A binder for this target has to cover a greasy patch that is ringed with acid. The target is a type II toxin-antitoxin system death-on-curing family toxin from Actinomycetes, and the sequence used here may be only one domain of it. At the chosen site, target residues Leu8, Ala9, Leu12, Ile13, Ala23, Ala27, Leu32 and Ala33 offer nonpolar surface, much of it shallow because alanine has so small a side chain. Among and around them stand the target's acids: Asp7, Asp10, Glu16, Glu20, Glu24, Glu36 and Glu89. The chemical problem is to bury the first group without leaving the second unanswered.

Target sequence: MTFRYLDLADLLIIAEAVLEMPAEKLAYSCRLALAESAAHAPAASYDGVDFYPDLPTKAAVLCIHLAKNHPFPDGNKRVAFLSMIELMERSGYRWTPPPGDEDGEISAQIILDVAAGPVTDHVIAGLAHWIRERVGIRG

The starting design is a minibinder of 85 residues, mostly helical.

Starting binder sequence: MAELSREDRLRVRALLLLFVKYYGRYPRRYNRYPGVDSDLEDLLRAVFEILKDALSPEAREEVEELREDGDDEALFDIFERFLNR

Co-folded model of the target and the binder:
Amino acid sequence: MTFRYLDLADLLIIAEAVLEMPAEKLAYSCRLALAESAAHAPAASYDGVDFYPDLPTKAAVLCIHLAKNHPFPDGNKRVAFLSMIELMERSGYRWTPPPGDEDGEISAQIILDVAAGPVTDHVIAGLAHWIRERVGIRG
Amino acid sequence: MAELSREDRLRVRALLLLFVKYYGRYPRRYNRYPGVDSDLEDLLRAVFEILKDALSPEAREEVEELREDGDDEALFDIFERFLNR
Repeated sequence: MTFRYLDLADLLIIAEAVLEMPAEKLAYSCRLALAESAAHAPAASYDGVDFYPDLPTKAAVLCIHLAKNHPFPDGNKRVAFLSMIELMERSGYRWTPPPGDEDGEISAQIILDVAAGPVTDHVIAGLAHWIRERVGIRG
Repeated sequence: MAELSREDRLRVRALLLLFVKYYGRYPRRYNRYPGVDSDLEDLLRAVFEILKDALSPEAREEVEELREDGDDEALFDIFERFLNR
């Protein structure tokens, strides 16, 4: 299966919505190399073997790298969250917020906690499991 | 001709990718700022501003003629070829 990864323009479009600033102006004010690095992280491989073989794990990696790389001047946690959701939804899944998290505050706190700590295989797997519990195949 | 910095090359690539997404596919319905719904010409103008000192005088003149003609696809093609040289 071919994965529908986000590219640099996808991240700028999401950041446009979060920051309420035109994507073409964000191209001048953000650290594009860090954004590109985060966008490519889910596809990371060694010797032709993906480090992150399943989609929820890839989405977790994208989210973590955006939150930690901090490529935008503000809103990086919200961009990370929305980018994670977009990767899942463009790939044929539907995101369902946790109960009581319709405004995204619980999800934002999870991402904040992940961004504050070291990135380990355990942290990635935990976030991937959390994502897997909240997506379903779009009918 | 001046060499583009790595960051400027990334900016041009990002702007050209935005052009592709806005040209025929990406709805702008969630854009809430004046100017975010800027037409494709604004994206291409932004690319030209980055590239202008790296382009030869002859290439700059060609770009200006295409811009006056409103030929956005030809402009995109020139900029993409320049980025990939």

Its first helix supplies most of the interface. Binder residues Leu10, Ala14, Leu15 and Leu18 lie against the target's nonpolar patch. Arg11 hydrogen-bonds to the backbone of target Ala27, Arg13 forms a salt bridge with target Glu36, and Lys21 forms salt bridges with target Asp7 and Asp10. Tyr22 adds a hydrogen bond to target Glu16. Beyond this helix, Val36 in a loop and Leu43 and Ile50 in the second helix complete the contact. Structures and binding changes alike are computed, the latter by a model that scores predicted interfaces; nothing here is measured.

The first candidate carries two mutations in helix 1, L15Q and L18N, and ranks about level with the starting design, which remains the incumbent. In the incumbent, Leu15 rests on target Glu24 and Ala27, while Leu18 covers Ala9, Leu12, Ile13 and Ala23. The candidate is modelled in a different pose, where Asn18 hydrogen-bonds to the backbone of target Ala17 and also meets Val18 and Leu82, and Gln15 has only a marginal contact with Ala17. The two polar side chains may suit this other placement, but the result says little about how they would fare in the original one.

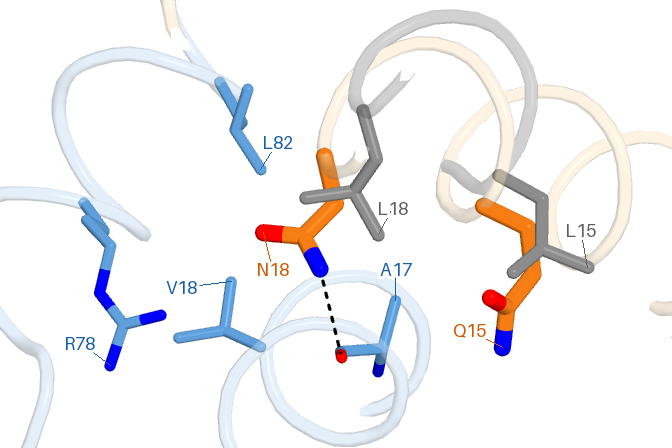
Close-up of L18N and L15Q, with the old side chains in gray, the new ones in orange and target residues Ala17, Val18, Arg78 and Leu82 in blue; the old binder is laid onto the new pose. Dashes in these pictures mark polar contacts in a single prediction; only those that persist from model to model count as bonds in the text.

The next candidate combines L10W and L15H, and it ranks worse than the incumbent. Leu10 sits on target Leu32 and Ala33, one helical turn or so before Leu15 on Glu24 and Ala27. The model commits to no placement for the altered binder, so the new contacts are unknown. Bulk at position 10 and a more polar ring at position 15 could each be at fault, and nothing in this pair separates them.

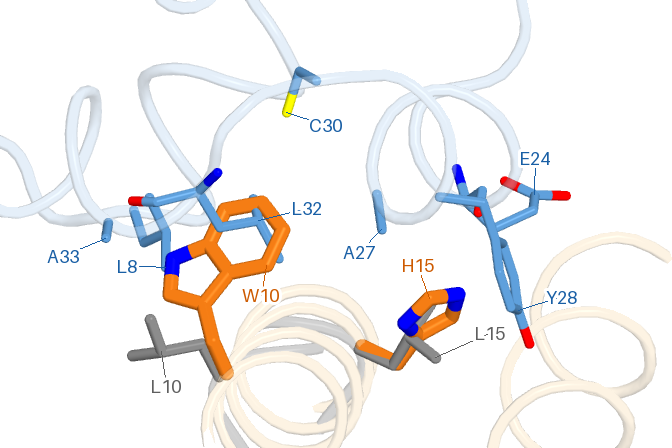
Close-up of L10W and L15H near target residues Leu8, Glu24, Ala27, Leu32 and Ala33, with the variant laid onto the earlier design's pose.

N31H changes a loop residue of the binder, and predicted affinity is essentially unchanged. Asn31 has no lasting contact with the target, and neither does His31. A swap between two polar residues away from the interface plausibly has little to act on. The incumbent stays as it is.

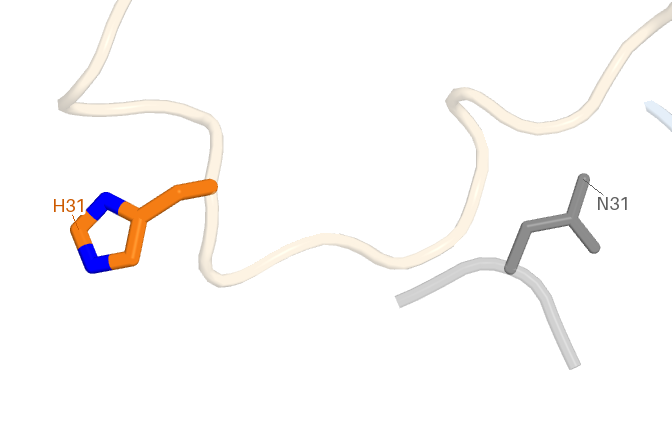
Close-up of N31H, with the old binder laid onto the new pose; no target residue is close enough to be drawn.

L15K, tried alone, is expected to be a weaker binder than the incumbent. Leu15 contacts target Glu24 and Ala27, and the acid might seem to invite a lysine. The model, however, finds no pose it trusts for this candidate, so no salt bridge can be claimed. A likely reason for the drop is that a charged side chain is a poor substitute for leucine against the nonpolar surface of Ala27.

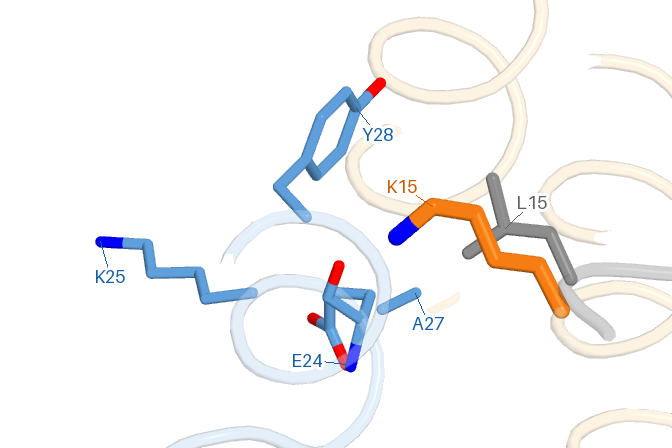
Close-up of L15K near target residues Glu24, Lys25, Ala27 and Tyr28, with the variant laid onto the earlier design's pose.

R6K and L18P come together in the next candidate, which ranks worse. Arg6, early in helix 1, makes no steady contact with the target, whereas Leu18 covers Ala9, Leu12, Ile13 and Ala23 from the middle of that helix. No reliable pose emerges for the double mutant. Proline is well known to disrupt helices, which makes L18P the more suspect change, though the pair does not prove it.

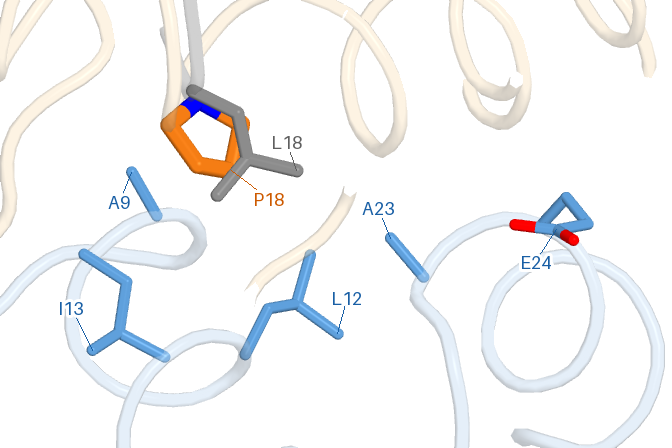
Close-up of L18P near target residues Ala9, Leu12, Ile13, Ala23 and Glu24.

V36A trims a loop residue of the binder and leaves the ranking about where it was. Val36 lies against target Glu16 and Pro22; Ala36 no longer has a steady contact. Two contacts in helix 1 also fade, Ala14 with target Leu8 and Leu15 with Ala27. Why these losses cost so little is not explained by the contacts. The mutation is not carried forward.

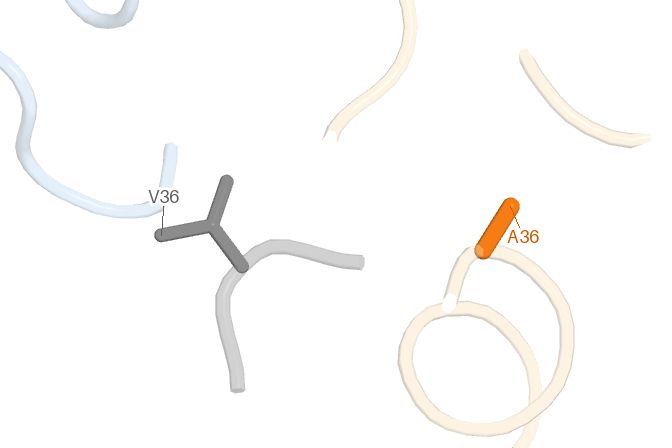
Close-up of V36A, with the old binder laid onto the new pose; no target residue is close enough to be drawn.

The mutations L18K and R32N give a candidate that ranks far below the incumbent. Leu18 is the residue spread over Ala9, Leu12, Ile13 and Ala23 of the target, while Arg32, in a loop, has only a slight contact with target Glu20. The model offers no dependable pose, so the fate of both contacts is unknown. A lysine facing that nonpolar cluster would be expected to fit badly, but the loss of Arg32 may contribute as well.

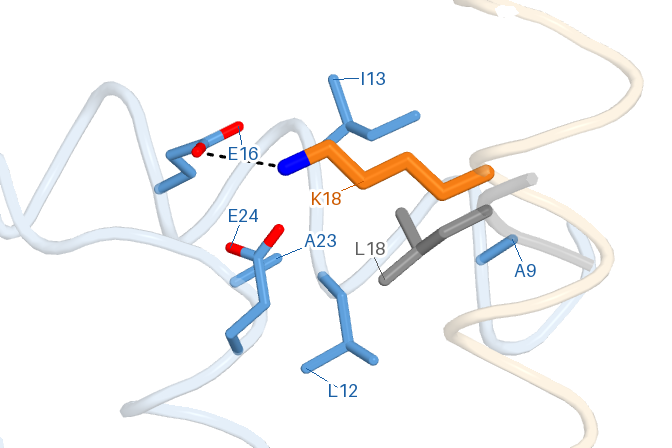
Close-up of L18K near target residues Ala9, Leu12, Ile13, Glu16, Ala23 and Glu24.

L18V shortens the same side chain while keeping it nonpolar, and this candidate ranks far better, so it becomes the new incumbent. Val18 still covers target Ala9, Leu12 and Ala23, giving up only Ile13. Elsewhere, Leu15 now reaches Ala23, and Ser38 in the loop hydrogen-bonds to the backbone of Ala23. The smaller side chain probably lets the binder settle more closely around the target's alanines. From here on, every candidate carries Val18.

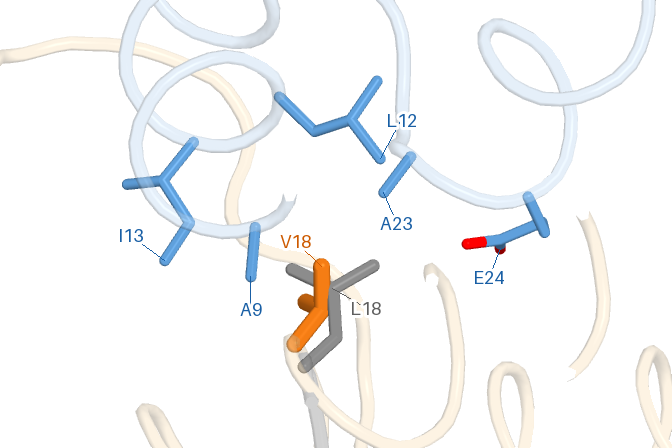
Close-up of L18V near target residues Ala9, Leu12, Ile13, Ala23 and Glu24.

R11I in helix 1 and A46G in helix 2 are made together, and predicted affinity is lower. Arg11 hydrogen-bonds to the backbone of target Ala27 and lies along Ala27, Tyr28 and Leu32. Ile11 keeps all three neighbors but cannot make the hydrogen bond. At position 46, a slight contact with target Glu24 becomes an equally slight one with Tyr28. The lost hydrogen bond is the clearest difference, although the effect of glycine in a helix cannot be excluded.

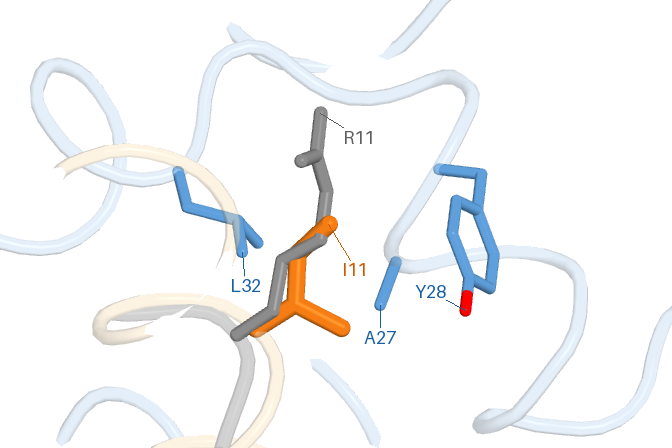
Close-up of R11I near target residues Ala27, Tyr28 and Leu32.

Y33L replaces an aromatic loop residue with an aliphatic one, and the candidate ranks about equal to the incumbent, which is retained. Tyr33 rests on target Leu82, while Leu33 turns to Ala17 instead. One nonpolar contact is exchanged for another, which would fit the flat result.

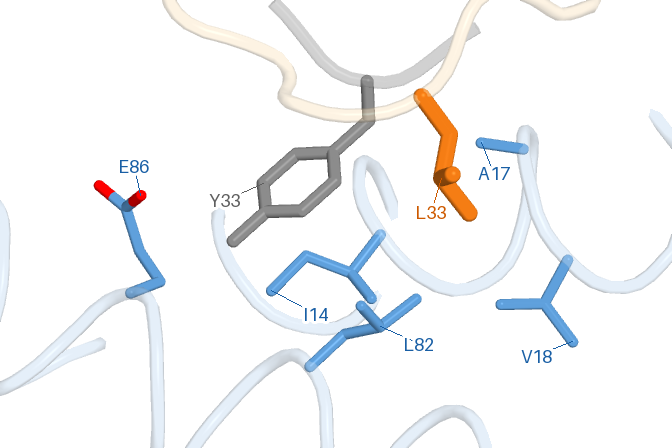
Close-up of Y33L near target residues Ile14, Ala17, Val18, Leu82 and Glu86.

K21E reverses a charge in helix 1, and the candidate ranks far worse. Lys21 bridges target Asp7 and Asp10 and covers Ala9 and Ile13; Glu21 holds no steady contact with the target at all. The pose shifts, and with it go the salt bridge from Arg13 to target Glu36, the contact of Val36 with Glu20 and the hydrogen bond from Ser38 to Glu16. Repulsion between the new glutamate and the two aspartates is the probable cause.

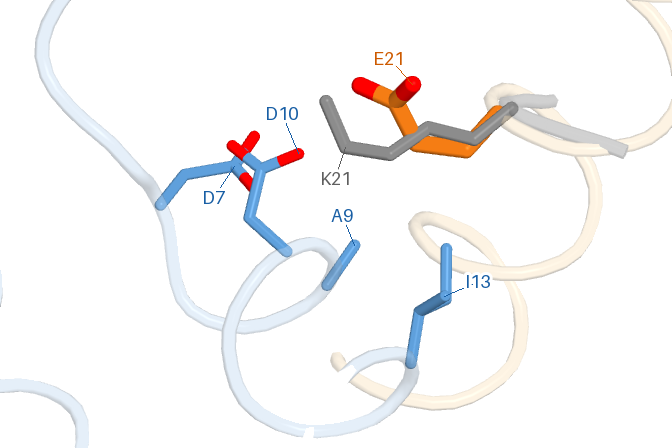
Close-up of K21E near target residues Asp7, Ala9, Asp10 and Ile13.

A14W puts the largest side chain in place of one of the smallest, and the candidate is expected to be a far weaker binder. Ala14 touches target Leu8 from the middle of helix 1. With tryptophan there, the model no longer settles on a pose, so no new contact can be described. The likeliest explanation is size: the ring system may have no room between the binder's helix and the target.

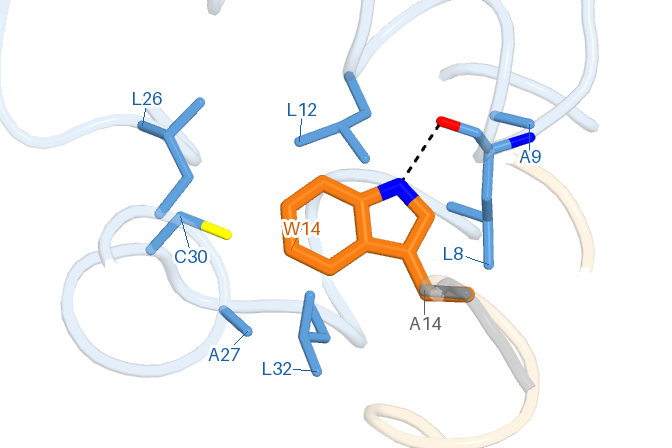
Close-up of A14W near target residues Leu8, Ala9, Leu12, Leu26, Ala27 and Leu32.

E62R reverses a charge in helix 3 of the binder, with no real change in rank. Neither Glu62 nor Arg62 has a steady contact with the target. Even a full charge reversal seems to matter little this far from the interface, and the incumbent continues unaltered.

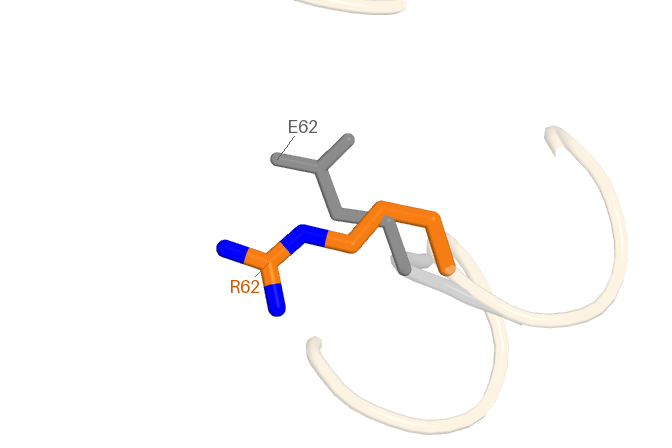
Close-up of E62R; no target residue is close enough to be drawn.

L10V and V18I appear together in a candidate that ranks far worse. Leu10 in the incumbent touches target Leu8, Leu32 and Ala33, and Val10 keeps only Leu32. Ile18 holds Ala9 and Leu12 but trades Ala23 for Ile13, and Leu15 loses Ala23 too. Both mutations alter side-chain size by a single carbon, one down and one up, so a loss of close fit is a reasonable inference. How much each contributes stays open.

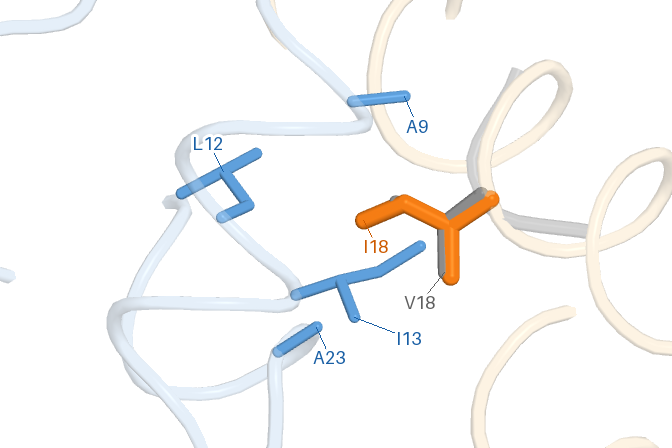
Close-up of V18I near target residues Ala9, Leu12, Ile13 and Ala23.

R11L returns to position 11, this time with no second mutation, and the candidate ranks far below the incumbent. Leu11 touches the same three target residues as Arg11 did, Ala27, Tyr28 and Leu32, yet the hydrogen bond to the backbone of Ala27 is gone. Leu15 also loses its contacts with Ala23 and Ala27. Nonpolar contact alone does not appear to make up for the missing polar one.

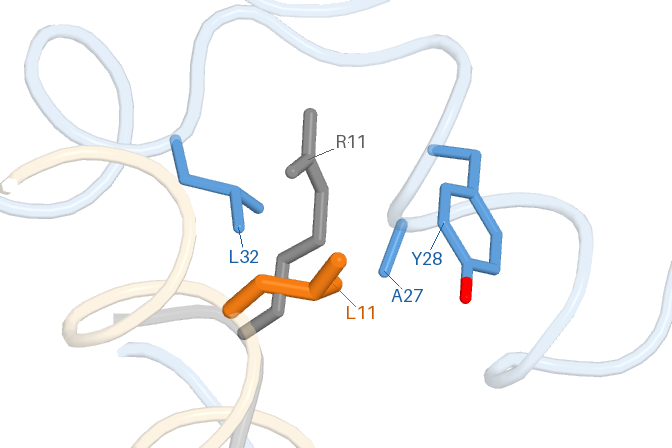
Close-up of R11L near target residues Ala27, Tyr28 and Leu32.

L43K introduces a positive charge at the start of the second helix, and predicted affinity is much lower. Leu43 has only light contact with target Ala23 and Glu24, whereas Lys43 forms salt bridges with Glu16 and Glu24. Val18 gains Ile13 as well. Against this, Ser38 loses its hydrogen bonds to Glu24 and to the backbone of Ala23. The new lysine may compete with Ser38 for the same acid, but the contacts do not fully account for so large a drop.

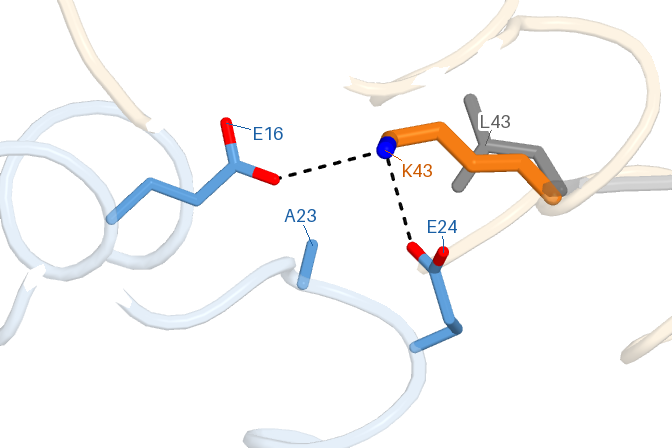
Close-up of L43K near target residues Glu16, Ala23 and Glu24.

R29L swaps a charged loop residue for a nonpolar one, and the candidate ranks about the same as the incumbent. Arg29 has no steady contact with the target, while Leu29 reaches Asp10, Ile13 and Glu86. Two of these three are acids, which offer little to a leucine, and that may be why the added contact brings no predicted benefit. Arg29 is kept.

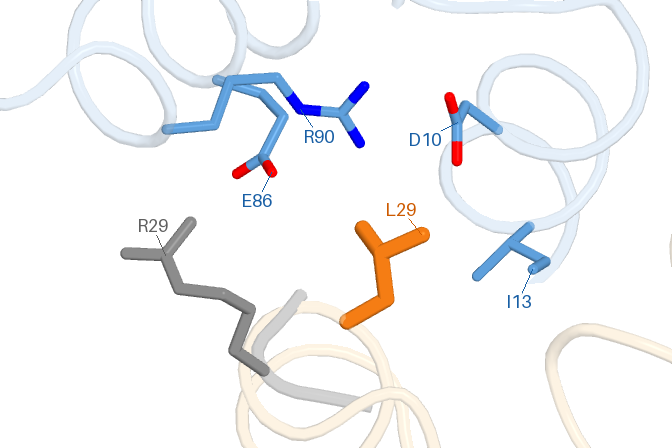
Close-up of R29L near target residues Asp10, Ile13, Glu86 and Arg90, with the old binder laid onto the new pose.

R11W places a large aromatic residue at position 11, and the candidate ranks far worse. The incumbent's Arg11 combines its hydrogen bond to the backbone of Ala27 with contacts to Ala27, Tyr28 and Leu32. The model reaches no firm placement with Trp11, so which of these survive is unknown. Tryptophan lacks arginine's positive charge and is much bulkier, and either difference could be responsible.

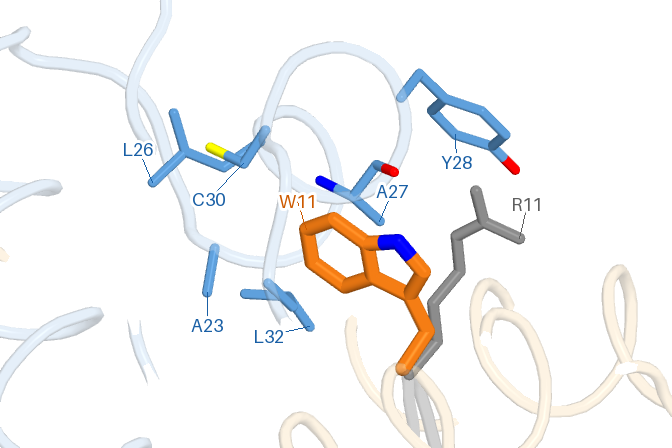
Close-up of R11W near target residues Ala23, Leu26, Ala27, Tyr28 and Leu32.

A14V and L17E are introduced together in helix 1, and the candidate ranks better than the incumbent, so both mutations are carried forward. Ala14 touches only target Leu8; Val14 reaches Leu8, Ala9 and Leu12. Leu17 has a faint contact with Ala9, and Glu17 instead places a negative charge near target Asp7, which is not favorable in itself. Arg11 loses its contact with Leu32, and Val18 its contact with Leu12. The added nonpolar contact at position 14 is a plausible source of the gain, but the two mutations are never tested apart.

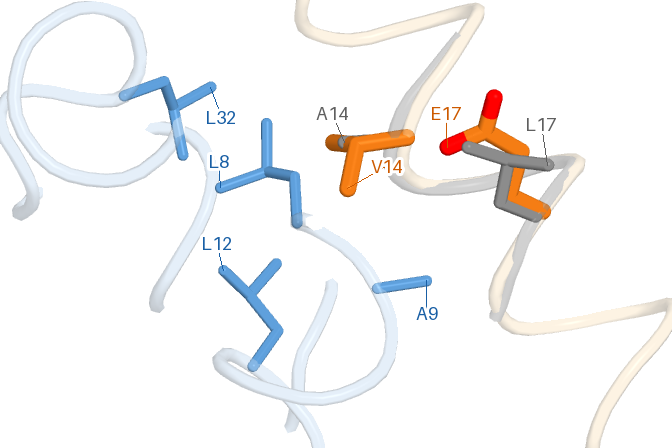
Close-up of A14V and L17E near target residues Leu8, Ala9, Leu12 and Leu32.

This last candidate is the overall best. It differs from the starting design by A14V, L17E and L18V, and it ranks far better than that design, with an interface the model predicts confidently.

Final binder sequence: MAELSREDRLRVRVLLEVFVKYYGRYPRRYNRYPGVDSDLEDLLRAVFEILKDALSPEAREEVEELREDGDDEALFDIFERFLNR

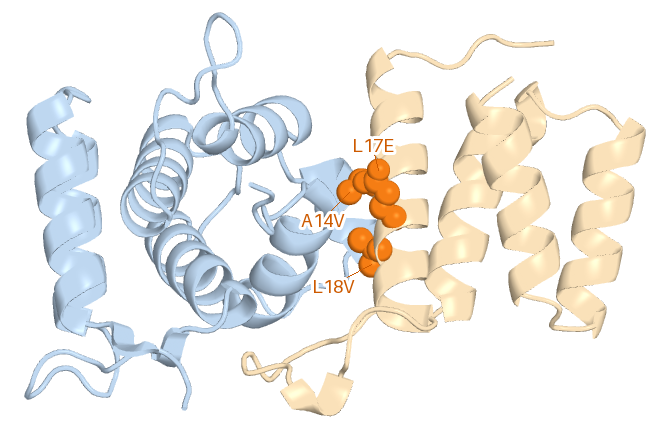
The whole final complex, with the target in pale blue, the binder in pale orange and the side chains that differ from the starting design shown as orange spheres.

What this target wants from a binder, as far as the predictions go, is a closely fitted nonpolar helix face with polar groups at a few exact points. Positions 10, 14, 15 and 18 form that face. At position 18 the predictions favor valine: it alone improves clearly on leucine. Lysine, proline and isoleucine all appear in candidates that fall behind, though each arrives with another mutation, and asparagine holds level only in a different pose and beside L15Q. Position 14 does not accept tryptophan, while valine belongs to the best design, its own share of the credit unsettled. Leucine is the safest choice at position 15, where lysine alone is unfavorable. Leucine also remains the choice at position 10, although tryptophan and valine are tested there only in pairs.

Position 11 needs arginine. Isoleucine, leucine and tryptophan all accompany losses, and two of the three are tested alone. The model pairs this arginine's hydrogen bond to the backbone of target Ala27 with contact along the neighboring side chains. Position 21 needs a positive charge to answer target Asp7 and Asp10, and a glutamate there is strongly disfavored. Arg13, facing target Glu36, looks sensible on the same grounds but is never varied directly.

Acid on the target is not a general invitation to add lysine. At position 43 the predictions favor leucine, even though a lysine there gains two salt bridges; the hydrogen bonds of Ser38 close by seem worth protecting. Glu17 is tolerated near Asp7 in the best design, but it is not shown to help.

Other positions are more forgiving. Position 33 accepts tyrosine or leucine, and position 36 accepts valine or alanine, with little change in rank. Positions 29, 31 and 62 have no steady contact in the incumbent, and the single mutations tried there leave the ranking about level. The predictions therefore favor care along the first helix: keep its nonpolar side chains modest in size, keep Arg11 and Lys21, and avoid bulk, proline or misplaced charge where the helix meets the target's alanines and leucines.